Mutational analysis of a minibinder designed against cytidylate kinase

The target is cytidylate kinase from Roseburia, or possibly one domain of it: MKITIARECGCYGDEVGQVLADRLNVPLYNKKTLTELAKKKGILEHYPDYFGENPAGTLLAVIAEDDGEDSVVHRTPRKVLDELIGETSCILIGRAGNYAYRKENDVVRVFLSGDRESRIHHLMEKHKVKRHEAEAIIEKTEGRRKQYHMYYTGEDWGYAANYDLCINDTRFGIEGTADIIMQYVKDCTAQEK

The starting design is an 83-residue minibinder: MTPEQQAIADKLEVLEAIQHGGRPLDRMELLIRNRYGRLFRVYIEGGRIAAYSARGLLADIPLSEDDAAILRELIRRYRRRQQ

The site centers on a helical stretch of the target that presents hydrophobic L59, L60, I63 and A64. Acidic E65 and the loop residues D66 and D67 follow, and M150 lies on a neighboring helix. The binder meets this surface with its strands and both helices. All structures and binding effects described here are computed rather than measured, and they may be mistaken. Each round mutates the current lead, initially the starting design, and is compared with it.

Round 1. Binding-wise, the R35M/I49L variant is predicted to be essentially unchanged. Binder R35, in a loop, forms a salt bridge with target E65, whereas methionine is uncharged and only grazes target A64. On strand 4, leucine rests against target L59 just as isoleucine does. Either both mutations matter little here or their effects cancel. The starting design remains the current lead.

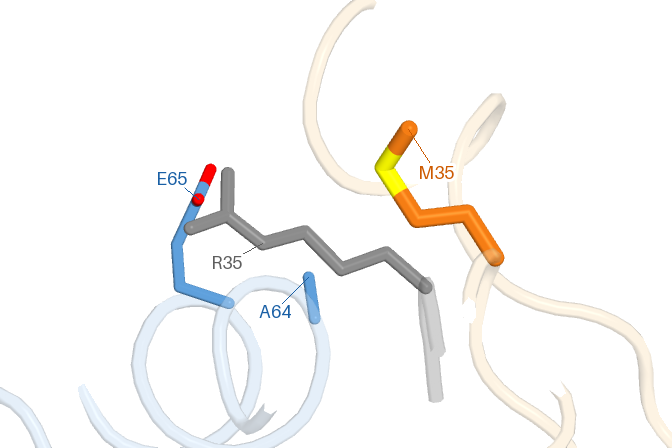
Binder mutation R35M near target A64 and E65, with the old side chain in gray, the new one in orange and target residues in blue. These views use one predicted model apiece and draw its polar contacts as dashes; the text counts only contacts that most of the models share.

Round 2. Predicted binding after E4L, I8M and F40D is stronger. In binder helix 1, position 4 makes no lasting target contact in either form, and M8 covers target L60 and A61 as I8 does. On strand 3, D40 retains the contact of F40 with target I63 but puts a negative charge near target D66, which would ordinarily be a liability. Elsewhere, binder A51 reaches target I63, binder L57 meets target M150, and binder R55 hydrogen bonds to the backbone of target E69. The gain may come from this broader fit, but no single mutation can be credited. All three are carried forward.

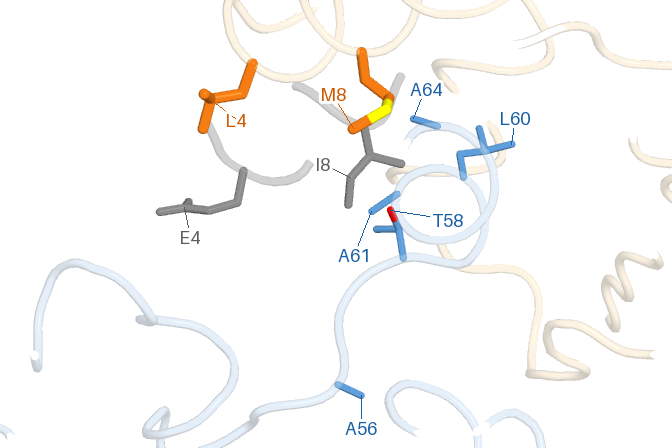
Binder mutations I8M and E4L, shown with target T58, L60, A61 and A64.

Round 3. In the model, M8H, L58A and D67T together appear to compromise binding severely. The variant has no reliable docked position, so only the original contacts can be read. Binder M8 lies on target L60 and A61, and the backbone of binder L58, on strand 5, hydrogen bonds to target H74. Binder D67, in helix 2, hydrogen bonds to target T58 and to the backbone of target L59 and L60. Aspartate is well suited to capping the start of a helix in this way, and the shorter, neutral threonine may be unable to do so, although the other mutations could also be responsible. The current lead stands.

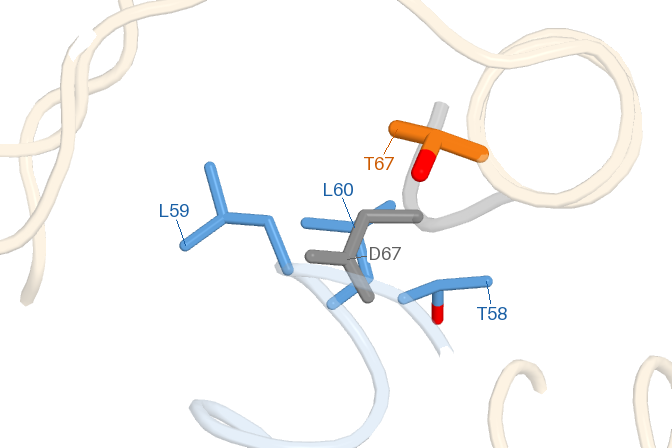
Binder mutation D67T beside target T58, L59 and L60.

Round 4. For L71N, the computed effect on binding is strongly unfavorable. Binder L71, in helix 2, is part of a hydrophobic group around target L60, along with binder M8, L12 and I70. With asparagine in its place, the complex cannot be modelled with confidence. A polar amide probably fits poorly in this nonpolar pocket and may also loosen the binder's own core. Leucine is retained.

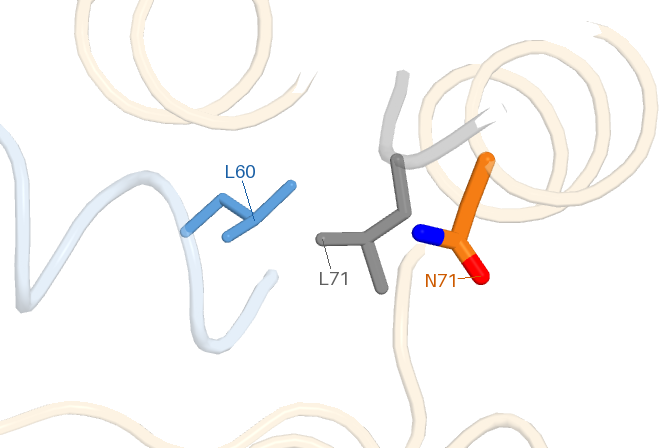
Binder mutation L71N next to target L60, with the variant overlaid on the earlier design's pose.

Round 5. Binding-wise, the R38L/I61L variant is predicted to be greatly improved. On binder strand 3, R38 lies along target D66, D67 and G68, and leucine keeps the contact with the aspartates despite having no charge. On strand 5, binder I61 touches only target L59, while L61 also reaches target Q147, M150 and Y151. Leucine branches farther from the backbone than isoleucine, which plausibly lets it bridge the two target helices. That wider contact is an attractive explanation, but this round does not separate the mutations. Both enter the current lead.

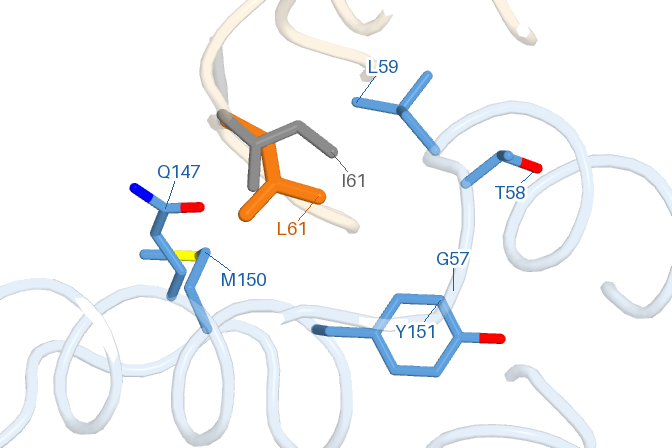
Binder mutation I61L among target L59, Q147, M150 and Y151.

Round 6. Modelled binding after D40N, I49G and A51V is much weaker. Binder N40 replaces the like-charge pairing with a hydrogen bond to target D66, and V51 keeps the contacts of A51 with target L59 and I63. Glycine at binder position 49, however, leaves almost nothing against target L59. Binder L58 shifts toward target V62 and D66 and loses its bond to target H74, while binder R55 releases target E69. Lost hydrophobic cover on strand 4, or crowding by valine, may outweigh the new hydrogen bond. None of these mutations is kept.

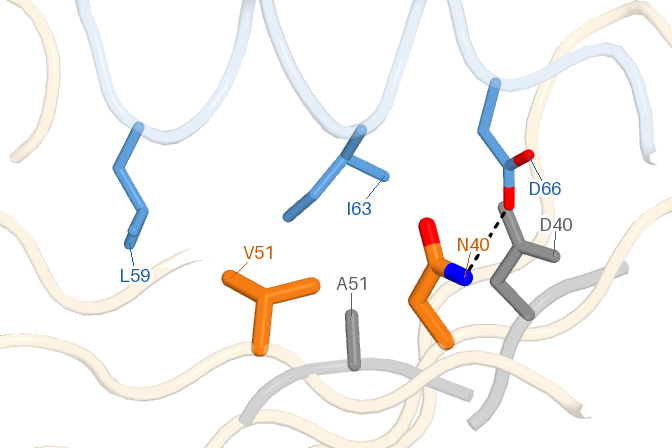
Binder mutations D40N and A51V facing target L59, I63 and D66.

Round 7. L58A appears to compromise predicted binding heavily. The hydrogen bond from this binder position to target H74 survives, as it involves the binder's backbone. The losses are remote: binder R55 no longer rests on target E69, binder D66 leaves target T58, and binder D67 no longer lies against target L59, though it keeps its hydrogen bonds. These small shifts do not readily explain so large a drop, and the leucine may instead help to hold strand 5 in shape. This mutation alone could account for the outcome of round 3. The current lead keeps L58.

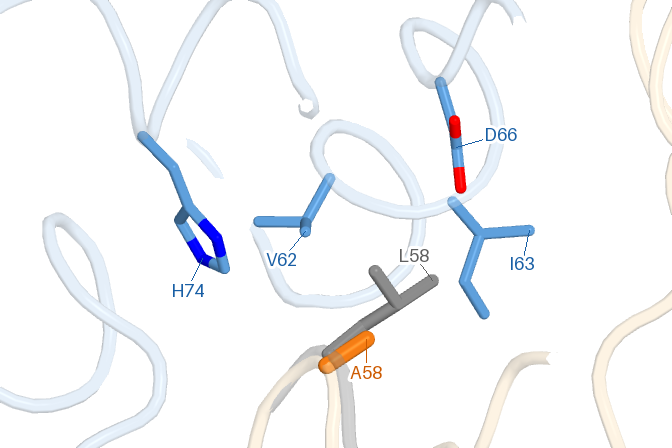
Binder mutation L58A, shown with target V62, I63, D66 and H74.

Round 8. The predicted effect of M8I, D40Y and D67F on binding is highly unfavorable. No dependable complex emerges. M8I restores the starting residue opposite target L60 and A61, and D40Y returns an aromatic ring to the position beside target I63, so both resemble the starting design, which does dock. Suspicion therefore falls mainly on binder D67F, whose bulky ring cannot accept hydrogen bonds from target T58 or the adjoining backbone. The mutation is not tested alone, and the variant is discarded.

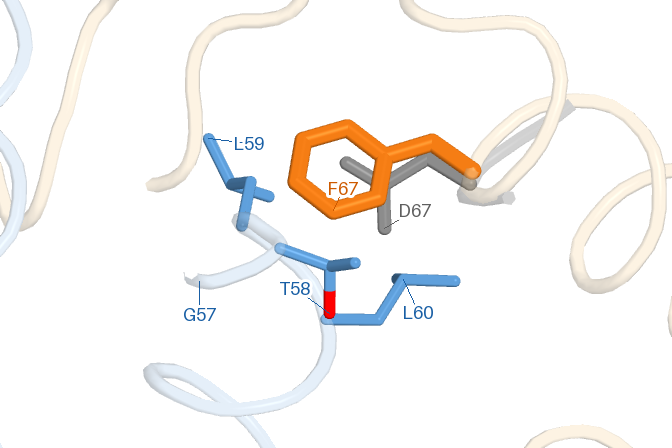
Binder mutation D67F near target T58, L59 and L60, with the variant superimposed on the earlier design's pose.

Round 9. Binding-wise, the D40E/A51E variant is expected to be severely impaired. Its placement on the target is uncertain. Binder A51 sits against target L59 and I63, where glutamate would push a larger, charged group into a hydrophobic contact. At binder position 40, glutamate lengthens a side chain that already carries negative charge close to target D66. Either burial of charge or repulsion could explain the result. The current lead is unchanged.

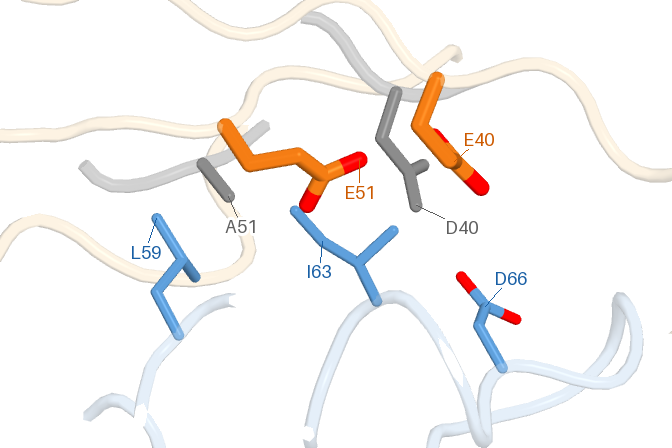
Binder mutations A51E and D40E opposite target L59, I63 and D66.

Round 10. Computed binding after L61Y, P62F and D67T is far weaker. The model gives no trustworthy arrangement of the two chains. Tyrosine may be too large for the space that binder L61 fills among target L59, Q147, M150 and Y151. P62F replaces a rigid binder proline that touches target Q147, and D67T again removes the carboxylate that bonds to target T58 and the nearby backbone. The damage cannot be apportioned, and the variant is set aside.

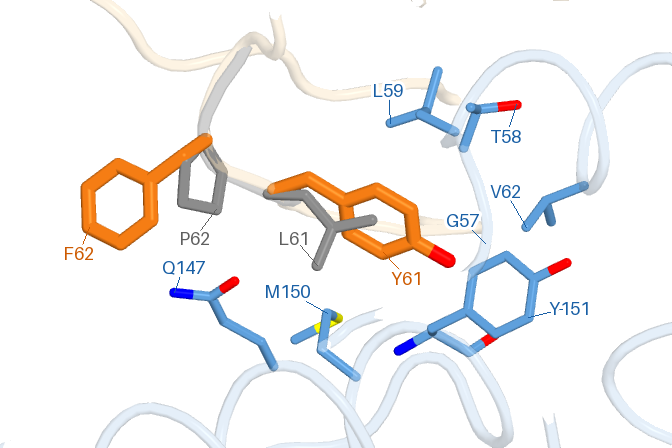
Binder mutations L61Y and P62F around target L59, Q147, M150 and Y151, with the variant placed on the earlier design's pose.

Round 11. In the model, R35M on its own appears to compromise binding sharply. It removes the binder's salt bridge from this loop to target E65, and the variant no longer docks convincingly. Yet the same mutation, paired with I49L, is tolerated in round 1, so the salt bridge is not a universal requirement. Its value may depend on the surrounding sequence, and the contacts do not resolve the difference. R35 stays in the current lead.

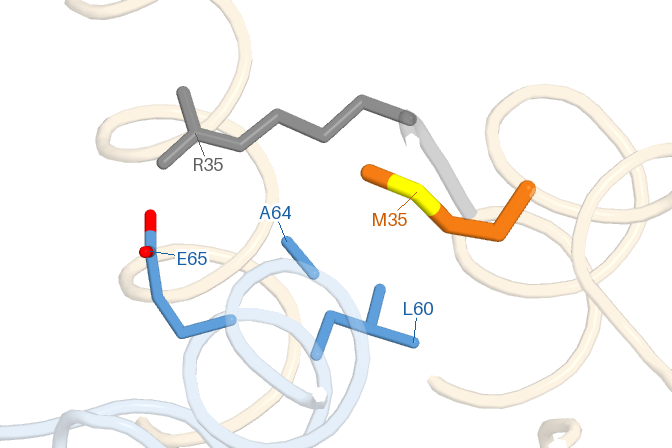
Binder mutation R35M near target L60, A64 and E65, with the variant overlaid on the earlier design's pose.

Round 12. For Y36K, I49F and R55K, the modelled effect on binding is strongly unfavorable. No credible binding mode is found. Binder Y36 spreads from its loop over target E65, D66 and D67, and binder I49 abuts target L59, where phenylalanine may be too bulky. Binder R55, also in a loop, forms a salt bridge with target D66 and hydrogen bonds to the backbone of target G68 and E69. Lysine keeps the charge but lacks arginine's broad array of hydrogen bond donors. Any of these mutations could contribute, and none is adopted.

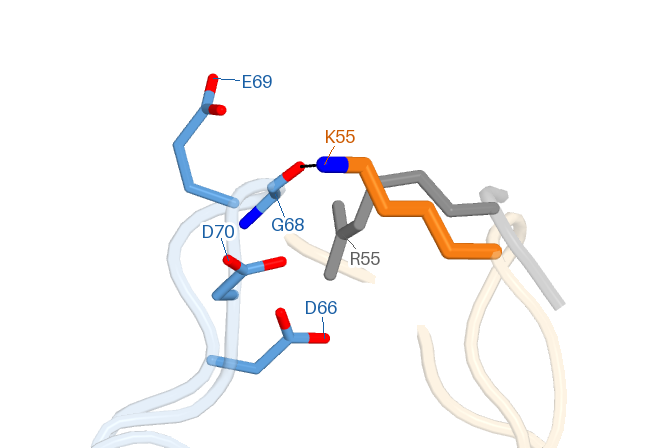
Binder mutation R55K beside target D66, G68, E69 and D70.

Round 13. Binding-wise, the I32E/Y36W variant is predicted to be badly impaired. Its position on the target is poorly defined. Binder I32, on strand 2, only brushes target L60 and I63, but glutamate would bring charge to the edge of that hydrophobic patch and might disturb the binder's fold. Tryptophan at binder position 36 is larger than tyrosine and may not fit along target E65, D66 and D67. The two effects cannot be separated, and the current lead is retained.

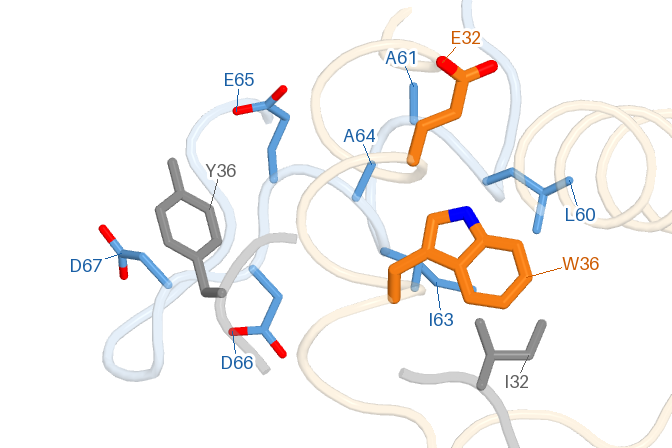
Binder mutations Y36W and I32E along target L60, I63, E65, D66 and D67, with the variant superimposed on the earlier design's pose.

Round 14. Predicted binding after L38V is stronger. Binder V38 preserves the contacts of leucine with target D66 and D67 and adds target G68, while binder M8 gains target A64. Binder D66 loses target T58, and binder D67 no longer lies against target L59. Those same losses occur in round 7, so they evidently do not decide the outcome. Compact, beta-branched valine favors strands and may let the target loop settle closer. The variant becomes the current lead.

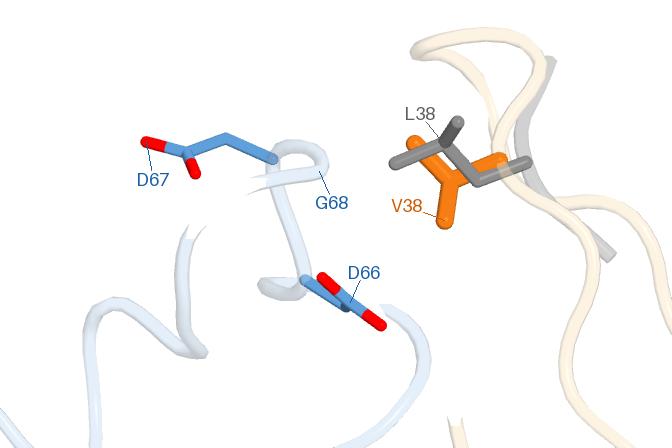
Binder mutation L38V against target D66, D67 and G68.

Round 15. Together, S53V, S64L and I70E appear to compromise modelled binding substantially. The binder's loop positions 53 and 64 are peripheral: V53 grazes target D66 as serine does, and L64 loses the faint contact of S64 with target T58. In helix 2, binder E70 still touches target L60 but presents a carboxylate to a hydrocarbon side chain. Binder M8, V38 and R55 also slip away from target A64, G68 and E69, respectively. Charge beside target L60 is the likeliest cause, consistent with round 4, though it is not isolated. These mutations are dropped.

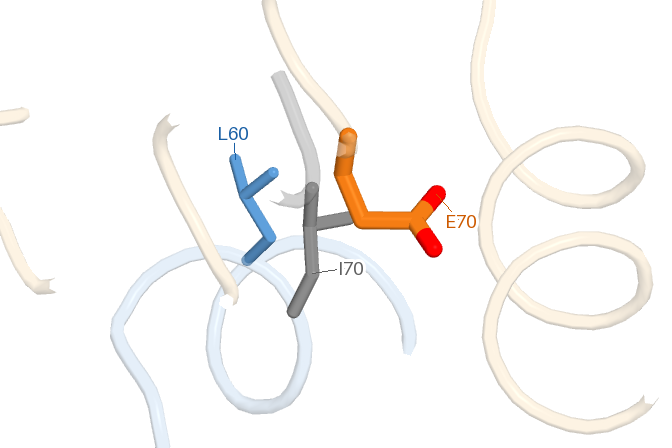
Binder mutation I70E next to target L60.

Round 16. The computed effect of L61V on binding is strongly unfavorable. Binder V61 still touches target L59 and M150 but falls short of target Q147 and Y151. Isoleucine, also beta-branched, likewise misses them, which suggests that the reach of leucine matters here and supports a role for I61L in round 5. The current lead keeps L61.

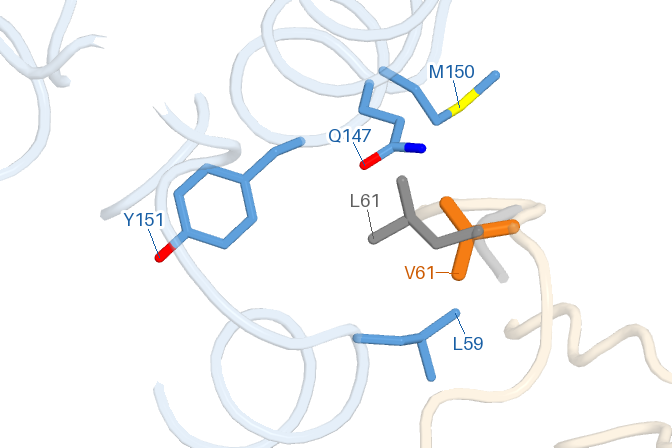
Binder mutation L61V among target L59, Q147, M150 and Y151.

The best design overall comes from round 14 and carries E4L, I8M, R38V, F40D and I61L relative to the start. Its interface is modelled with confidence, and its predicted binding is far better than that of the starting design.

Its sequence is: MTPLQQAMADKLEVLEAIQHGGRPLDRMELLIRNRYGVLDRVYIEGGRIAAYSARGLLADLPLSEDDAAILRELIRRYRRRQQ

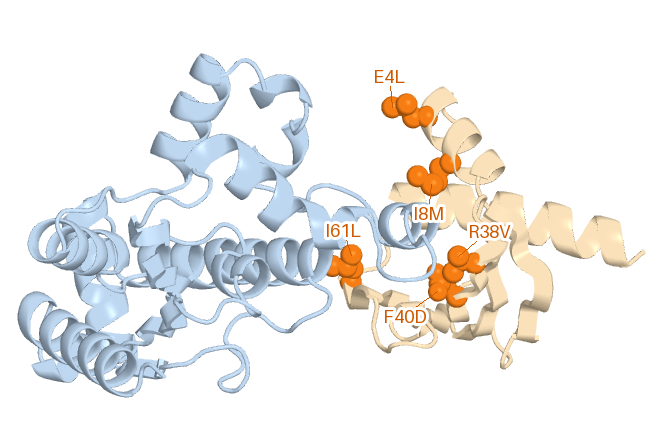
The whole final complex, with the target in pale blue, the binder in pale orange and side chains that differ from the start as orange spheres.

The predictions favor close-fitting nonpolar cover for the target's hydrophobic helix. Binder M8, L12, I70 and L71 surround target L60, binder I49 and A59 meet target L59, and the small binder A51 sits against target L59 and I63. Single mutations give the clearest preferences: leucine over valine at binder position 61 to reach the target helix bearing Q147, M150 and Y151, valine over leucine at 38 against the target loop, and leucine at both 58 and 71.

Around this core, the predictions favor polar groups that engage the target backbone. Binder D67 bonds to the backbone of target L59 and L60, binder N34 to that of target I63 and D66, and binder R55 to that of target G68 and E69 while pairing with target D66. These roles are inferred from contacts, since none of the three is mutated alone. Binder R35 is best retained, although its importance varies with context, and binder D40 is tolerated despite the acidic surface nearby. The changes to avoid, on this computed evidence, are polar or charged side chains facing target L59 and L60, shortening at binder positions 58 and 61, and probably loss of the side chain at 49 or the carboxylate at 67.